# A helical minibinder against DNA primase

A loop tyrosine marked one edge of the binding site on the target, DNA primase from an unclassified Syntrophorhabdus. From there, a largely nonpolar helical surface ran to a cysteine and an aspartate. All structures and binding outcomes here were computed, and none came from an assay.

Target sequence, possibly a single domain: MNALYDMNHITRQKVKAHAKENGYPAPSATLIPITTALIRVHKLSLICGEIDRTVDRLMLLKERIQEAVAAGSLVCVLLLKERYDEEKKKLGAYERLLEKEAPVKKEAKEGEITDDMILRAKEYPFEDLLPEGLKKGRCKCPIHGGRNSMSFSVRDNRGYCFSCGWPNGKAGDTIQFLMDTQGLSFPEAVRRLN

Starting binder: DDLDEELDELEEKFEEEDDDDDDDGLSKEDKKQIVQIVRYKKDYTRSPEERELLKEVVKLLKSPTLKNVEKIAEAIEKVAKKHVKKRLKRRAQ

Computed backbone of the complex, before any changes:
């Protein structure tokens, strides 16, 4: 299940309430996914607007502090710094709220492997890696070859060869299969399967 | 202005569709409701950046069907996240 499905399931009553509060018609059940997405777009826009206004206030305060320093007014500097620190706390709070409402995962550096990528790779259908497919969960072993067309078994998206014993105590998943059959490193195999 | 023009075009497109074209499963009334919801949201935009985001959202709504409603919702959220990321880059310098 993806996050959008969970939002649609949870938010039907909230979407109806939001429509009533804002004076537009309650959407049909068919439109709940679109309406939920539009509400989230609106919340993100409001948070971004508050961030922009807070940054503008911080810039103005910084200028006024610089002027107070140049004028030698220690009391003004201290008072303005207190307000600056307060506004900076507000900015941090809005930024945390933005991250909560739109979790933009830090983009992995090029080449970096995430846990989500590993999970997706393990879920890649094993039979799609087998050129001849499977007959009742079996095929010719792609690791050692041989003549037995039923020596390699796939069960629960994991492989095992009854003839050569692959994976020889390792995981036997799609990632290990690519590493062993194509000579890929772990990161290369994971990327191939995403 | 530009957003109003795009919404007017979308509304005209939905009105021109034959009632027999409901074989995609999304009724003409649902399509009208999409336009109404976006028009209400437009009235609450306060910045050029918010208007640009909503214009991109309108483009995703041009061919809604019962089968693609969830895909469209995912696309809307992706566009919103892209706009957030772009704004954060500008602030980080």
């Amino acid at each position: 299940m993806n996050a959008l499905y969970d939002m649609n399931h949870i938010t039907r009553q909230k979407v109806k309430a939001h429509a009533k509060e804002n004076g537009y018609p309650a959407p049909s059940a068919t439109l709940i996914p679109i309406t939920t997405a539009l509400i989230r777009v609106h919340k993100l826009s409001l948070i971004c607007g508050e961030i922009d206004r807070t940054v503008d206030r911080l810039m103005l305060l910084k200028e006024r502090i610089q002027e107070a320093v140049a004028a030698g007014s220690l009391v003004c500097v201290l008072l303005l710094k207190e307000r600056y620190d307060e506004e900076k706390k507000k900015l941090g709070a809005y930024e945390r709220l933005l991250e909560k409402e739109a979790p933009v995962k830090k983009e992995a550096k090029e080449g970096e492997i995430t846990d989500d990528m590993i999970l997706r790779a393990k879920e890649y259908p094993f039979e799609d890696l087998l050129p001849e497919g499977l007959k009742k969960g079996r095929c010719k072993c792609p690791i050692h070859g041989g003549r037995n067309s039923m020596s390699f078994s796939v069960r629960d998206n994991r492989g095992y060869c009854f003839s050569c014993g692959w994976p020889n105590g390792k995981a036997g998943d799609t990632i290990q299969f690519l590493m062993d059959t194509q000579g890929l490193s772990f990161p290369e195999a994971v990327r191939r399967l995403n | 202005d530009d957003l109003d023009e795009e919404l007017d075009e979308l509304e005209e497109k939905f009105e021109e569709e034959d009632d027999d074209d409901d074989d995609d499963g999304l009724s003409k009334e649902d399509k009208k409701q999409i336009v109404q919801i976006v028009r209400y949201k437009k009235d609450y935009t306060r910045s050029p950046e918010e208007r640009e985001l909503l214009k991109e959202v309108v483009k995703l709504l041009k061919s809604p069907t019962l089968k693609n409603v969830e895909k469209i919702a995912e696309a809307i959220e992706k566009v919103a996240k892209k706009h957030v990321k772009k704004r954060l880059k500008r602030r980080a310098q």

Each mutant was built on and compared with the baseline, the best design so far. Residues belong to the binder unless assigned to the target.

## The nonpolar surface and adjoining loop

In p.Leu26Thr + p.Val69Tyr + p.Ala80Leu, the original valine had rested on target Pro33 and Ile34, while the other two residues had only grazed the target. The mutant ranked worse. It gave no reliable pose, and tyrosine may have been too bulky for the valine's place.

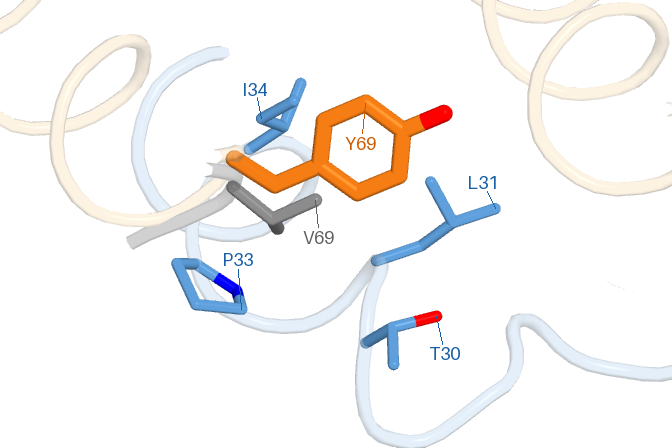
Replacement p.Val69Tyr near target Pro33 and Ile34, with the old side chain gray, the new one orange and target residues blue. Each close-up shows one of several predicted models, with close polar atoms joined by dashes; the text goes by what most predictions agree on, which may be fewer bonds.

Replacement p.Gln33Asn shortened a helix 2 glutamine that had hydrogen-bonded to the backbone of target Ala26 and Ser28. It was predicted to be tolerated, without a gain, and was not kept. Asparagine only skimmed the loop, but a new hydrogen bond from Tyr40 to target Asn22 perhaps compensated.

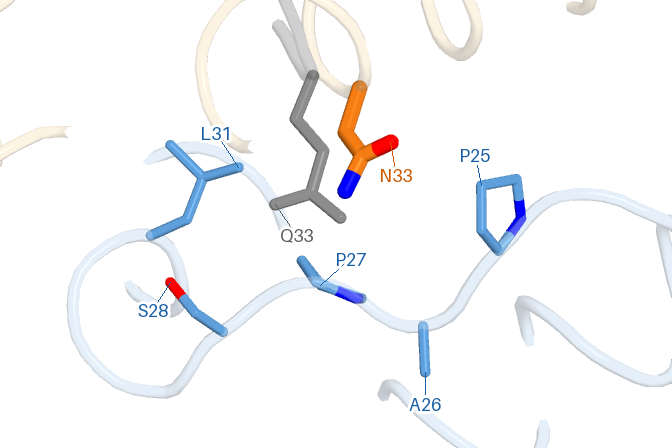
Replacement p.Gln33Asn beside target Ala26, Pro27 and Ser28.

Before p.Lys41Leu + p.Glu50Arg + p.Glu70Tyr, Lys41 had brushed target Leu38 and His42, and the glutamates had met target Ser45 and Pro33, respectively. Predicted affinity decreased. Without a dependable model of the complex, the cause remained open.

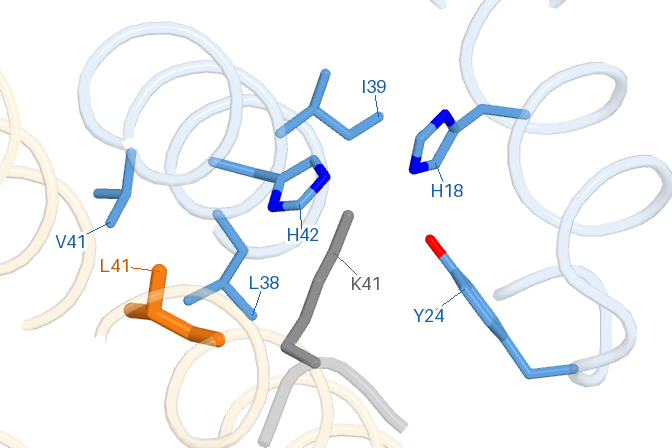
Replacement p.Lys41Leu, overlaid on the baseline pose, near target Leu38 and His42.

Mutant p.Glu70Asp + p.Ile72Glu + p.Ile76Leu altered helix 4 residues lying against target Pro33, Ile34 and Ala37, respectively. It was predicted to weaken binding greatly. Its placement was uncertain, although putting a carboxylate against target Ile34 would plausibly be costly.

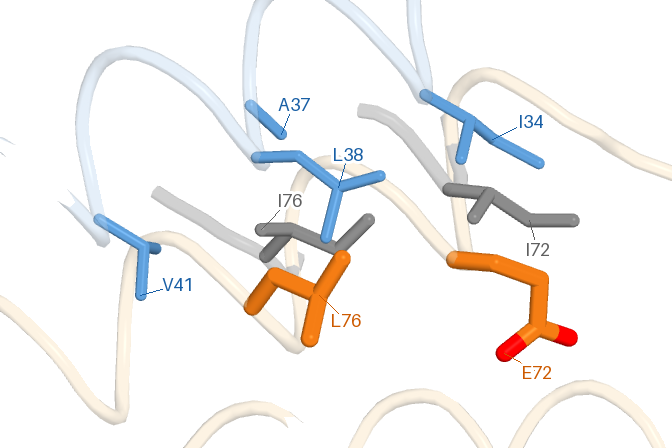
Replacements p.Ile72Glu + p.Ile76Leu near target Ile34 and Ala37.

In p.Val57Ser + p.Ala73Ile + p.Glu77Arg, Val57 had grazed target Leu38, Ala73 had sat against target Pro33, and Glu77 had formed a salt bridge with target Arg40. The mutant ranked far worse and could not be placed confidently. Crowding at position 73 and repulsion between the arginines were both possible.

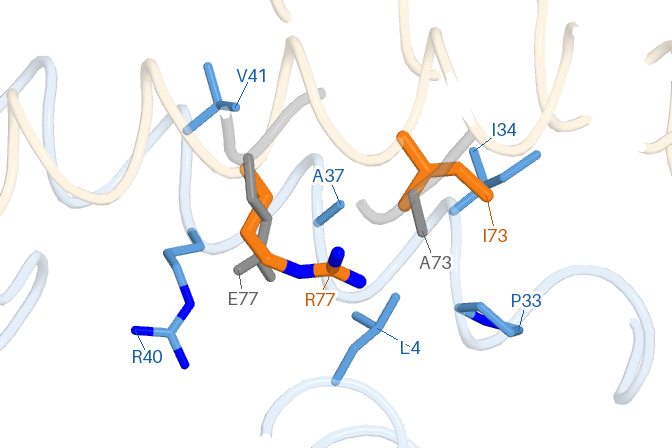
Replacements p.Ala73Ile + p.Glu77Arg, overlaid on the baseline pose, near target Pro33 and Arg40.

Mutant p.Ile72Val + p.Ala73Met + p.Lys85Arg changed the respective partners of target Ile34, Pro33 and Val104. It was predicted to be severely damaging. No trustworthy pose emerged, and methionine may have overfilled the alanine's space.

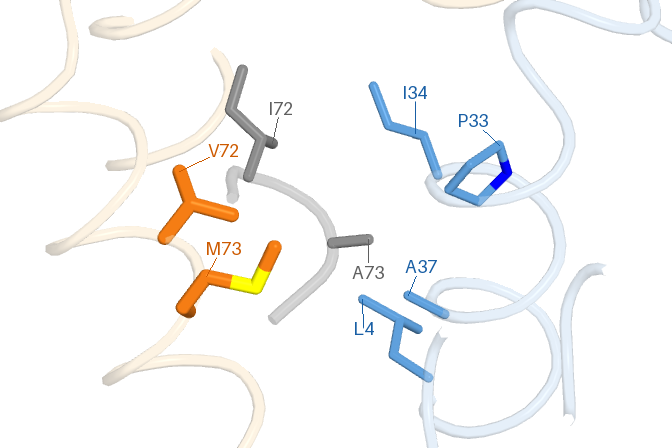
Replacements p.Ile72Val + p.Ala73Met, overlaid on the baseline pose, near target Pro33 and Ile34.

The residues exchanged in p.Leu61Lys + p.Ala73Leu + p.Leu88Phe had touched target Ile34, Pro33 and Leu98, respectively. Predicted affinity decreased sharply, and the contacts were unresolved. Bulk at position 73 was again a suspect, as was the lysine's charge beside a nonpolar surface.

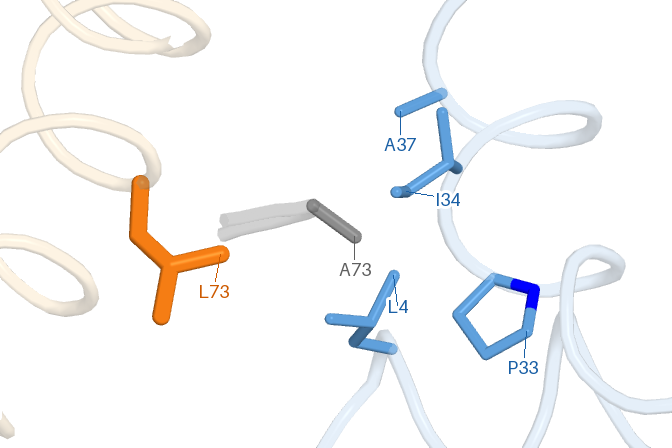
Replacement p.Ala73Leu, overlaid on the baseline pose, near target Pro33 and Ala37.

Replacement p.Ile76Leu, now alone, changed the residue resting on target Ala37. It was predicted to impair binding greatly and left no reliable pose. Because these side chains are isomers, the fit probably depended on where the chain branched. This replacement could by itself have explained the earlier triple mutant containing it.

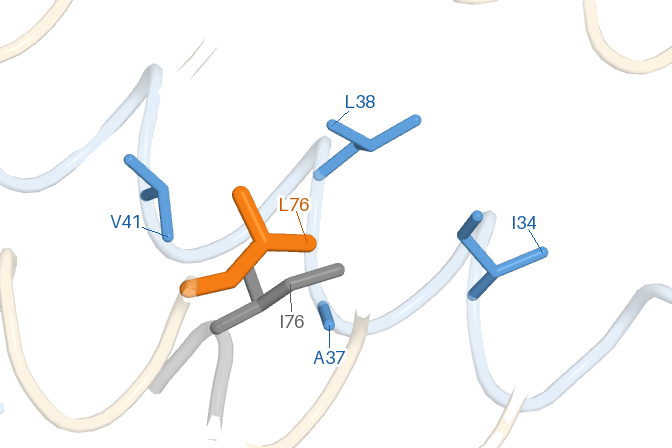
Replacement p.Ile76Leu among target Ile34, Ala37, Leu38 and Val41.

Before p.Tyr40Leu + p.Leu53Tyr + p.Leu61Ala, Tyr40 had leaned on target Tyr24 and Pro25, Leu53 on target Val41, and Leu61 on target Ile34. The mutant ranked worse. Its pose was uncertain, so disrupted nonpolar packing was only a guess.

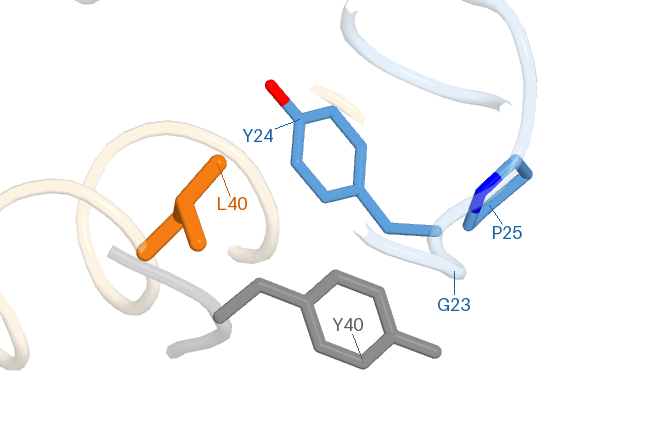
Replacement p.Tyr40Leu, overlaid on the baseline pose, near target Tyr24 and Pro25.

## The rim and the two ends of the interface

Replacement p.Glu74Tyr changed a helix 4 residue with no persistent target contact. Predicted affinity was essentially unchanged, and the baseline stayed. Tyrosine found no steady partner either, which probably explained the result.

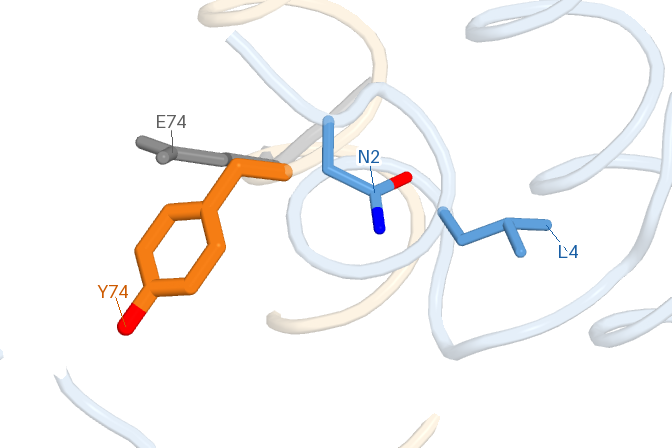
Replacement p.Glu74Tyr with target Asn2 and Leu4.

Replacement p.Lys32Leu removed a helix 2 lysine that likewise lacked a steady target contact. It was predicted to improve binding and became the baseline. Leucine made no lasting contact itself, but Gln36 now met target Tyr24, and Tyr40 met target Val15. The helix may have settled differently against the target.

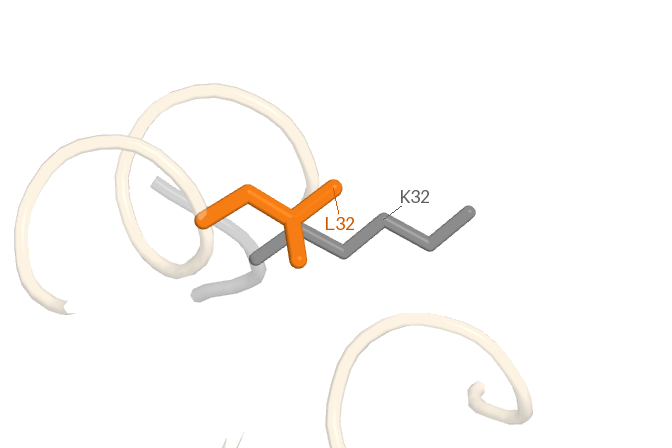
Replacement p.Lys32Leu, with no target residue close enough to be drawn.

In p.Ile34Ala + p.Glu50Leu + p.Leu88Ala, the old residues had contacted target Leu31, Ser45 and Leu98, respectively. The mutant ranked far worse and yielded no convincing complex. Trimming two large nonpolar side chains probably removed packing at both ends of the interface.

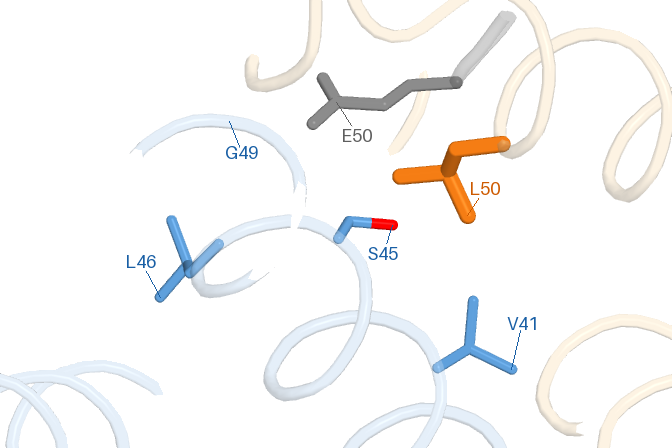
Replacement p.Glu50Leu, overlaid on the baseline pose, near target Ser45 and Leu46.

Before p.Leu7Ile + p.Gln36Gly + p.Arg87Tyr, Leu7 had lacked a steady target partner, Gln36 had touched target Tyr24, and Arg87 had touched target Cys48 while forming a salt bridge with target Asp52. The mutant was predicted to strengthen binding and was carried forward.

Tyr87 lay against both of the arginine's partners, hydrogen-bonding to target Asp52 and the backbone of target Cys48. Ile7 remained out of contact, and Gly36 hardly reached the target. Glycine may have made room for target Tyr24, which gained a hydrogen bond from Glu11. Either end of the interface could have supplied the benefit.

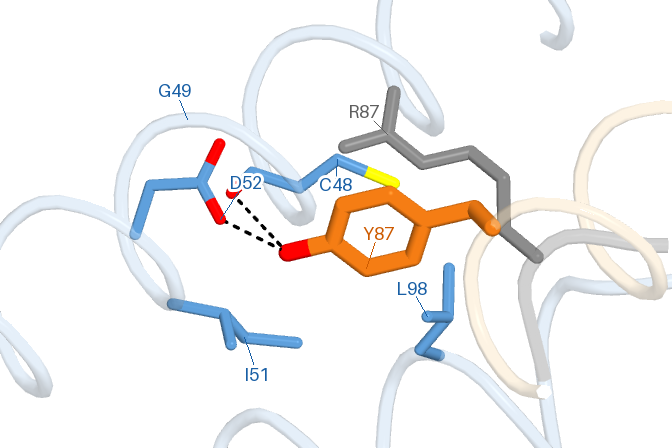
Replacement p.Arg87Tyr beside target Cys48 and Asp52.

Mutant p.Arg39Ser + p.Glu77Ser + p.Lys81Arg replaced an arginine hydrogen-bonded to target Tyr24, a glutamate paired with target Arg40, and a lysine touching target Pro103. Predicted affinity increased, making this the baseline. Ser39 and the Tyr40 backbone hydrogen-bonded to target His18, while Arg81 extended along target Pro103, Val104 and Lys105. These gains possibly outweighed the salt bridge lost with Ser77.

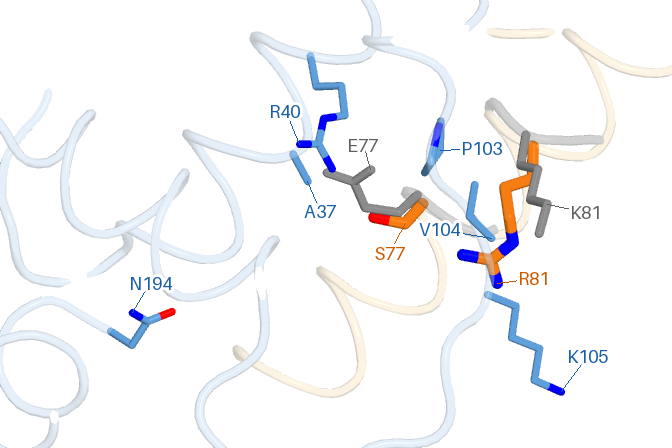
Replacements p.Glu77Ser + p.Lys81Arg near target Arg40, Pro103, Val104 and Lys105.

## Around the target's tyrosine loop

In p.Glu29Ala + p.Gln33Asn + p.Glu50Gln, Glu29 had rested on target Pro25, Gln33 had hydrogen-bonded to target Ser28, and Glu50 had grazed target Ser45. The mutant ranked worse. Ala29 kept its contact, Asn33 bonded to the backbone of target Pro25, and Gln50 settled against target Ser45. The cost may have arisen elsewhere, as hydrogen bonds from the Tyr40 backbone to target His18 and from Lys41 to target Ser45 disappeared.

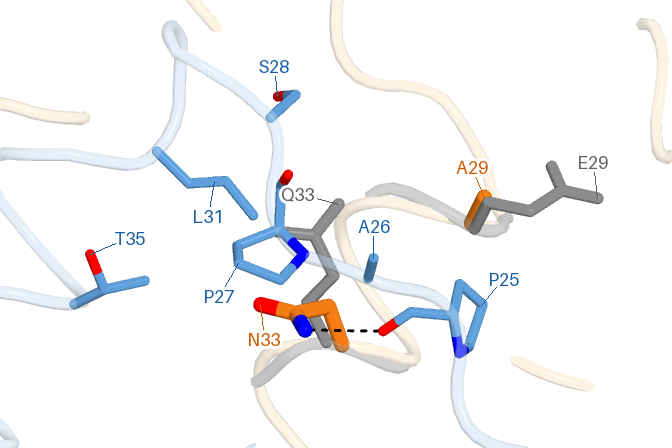
Replacements p.Glu29Ala + p.Gln33Asn beside target Pro25 through Ser28.

Mutant p.Glu11Asp + p.Val35Asn + p.Gly36Ala changed three neighbours of target Tyr24: Glu11 had hydrogen-bonded and packed with it, Val35 had pressed against it, and Gly36 had brushed it. The combination was predicted to impair binding. Asp11 kept only the hydrogen bond and Asn35 scarcely reached the tyrosine, while Ala36 met target Ala19 and Tyr24. The added methyl group apparently could not make up for the lost packing.

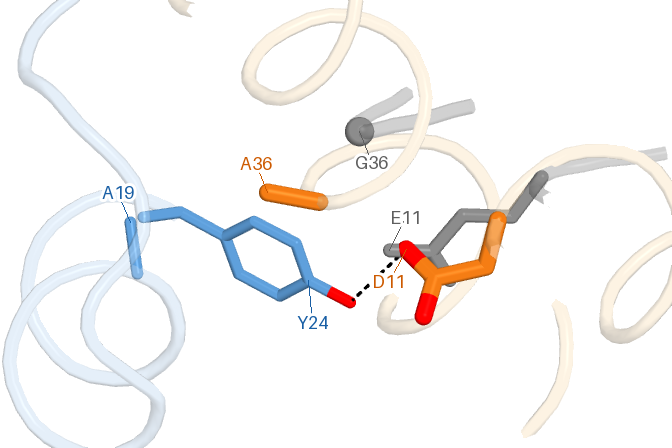
Replacements p.Glu11Asp + p.Gly36Ala near target Ala19 and Tyr24.

Before p.Glu11Met + p.Glu50Ala + p.Tyr87Arg, Glu11 had hydrogen-bonded to target Tyr24, Glu50 had skimmed target Ser45, and Tyr87 had hydrogen-bonded to target Cys48 and Asp52. Predicted affinity decreased greatly. Met11 and Ala50 lay against the same partners, and Arg87 restored the salt bridge to target Asp52. Losing hydrogen bonds at both positions 11 and 87 was a plausible cause, though neither loss was isolated.

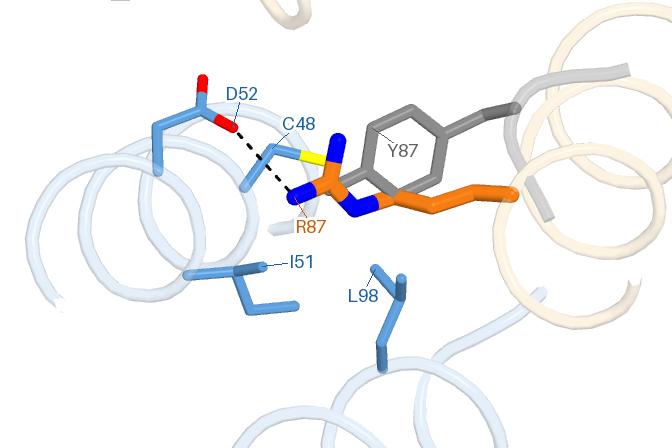
Replacement p.Tyr87Arg near target Cys48, Asp52 and Leu98.

In p.Gln33Asn + p.Tyr40Phe + p.Pro48Lys, Gln33 had hydrogen-bonded to target Ser28, Tyr40 had nestled among target Lys14, Val15, His18 and His42, and Pro48 had made no steady target contact. The mutant was predicted to be advantageous and became the baseline.

Phe40 kept the tyrosine's contacts, suggesting that the hydroxyl was dispensable. Asn33 bonded to the backbone of target Pro25, and Lys48 stayed out of contact. New hydrogen bonds joined Asp30 to target Ser28 and Lys41 to target His42. Since Asn33 had also appeared in a neutral and a worse mutant, the gain probably depended on its companions.

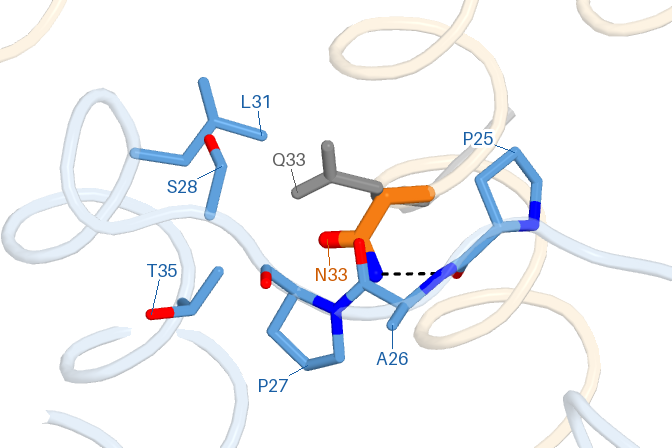
Replacement p.Gln33Asn near target Pro25, Ala26, Pro27 and Leu31.

## The whole interface

This baseline was the best design overall and ranked far better than the start, with a confidently predicted interface. It carried p.Leu7Ile + p.Lys32Leu + p.Gln33Asn + p.Gln36Gly + p.Arg39Ser + p.Tyr40Phe + p.Pro48Lys + p.Glu77Ser + p.Lys81Arg + p.Arg87Tyr.

Final binder: DDLDEEIDELEEKFEEEDDDDDDDGLSKEDKLNIVGIVSFKKDYTRSKEERELLKEVVKLLKSPTLKNVEKIAEAISKVARKHVKKYLKRRAQ

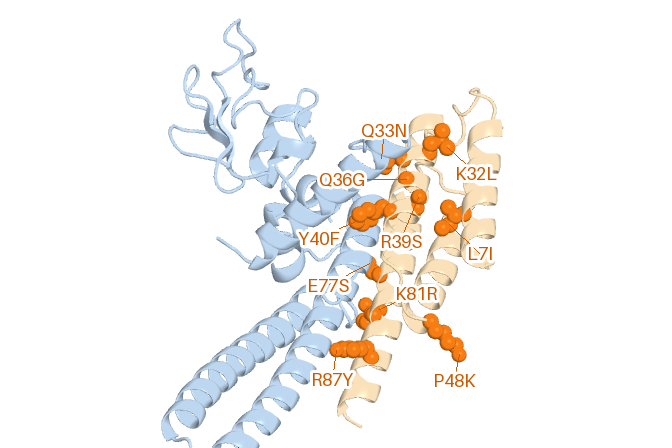
The final complex, with the target pale blue, the binder pale orange and side chains that differ from the start as orange spheres.

The predictions favored a closely fitted nonpolar centre: Ile34 against target Leu31, Val69, Ile72 and a small Ala73 against target Pro33 and Ile34, and Ile76 against target Ala37 and Leu38. Of these, only Ile76 was tested alone, and even leucine was disfavored there.

Around target Tyr24 and His18, they favored hydrogen-bonding Glu11, nonpolar Val35, small residues at 36 and 39, and an aromatic ring at 40, with leucine preferred to lysine at 32. At the opposite end, they favored designs with Tyr87 hydrogen-bonded to target Cys48 and Asp52, Leu88 against target Leu98, and arginine at 81.

The changes to avoid, inferred mostly from combined replacements, were adding bulk or charge to the centre, trimming large nonpolar contacts to alanine, and giving up the hydrogen bonds at positions 11 and 87.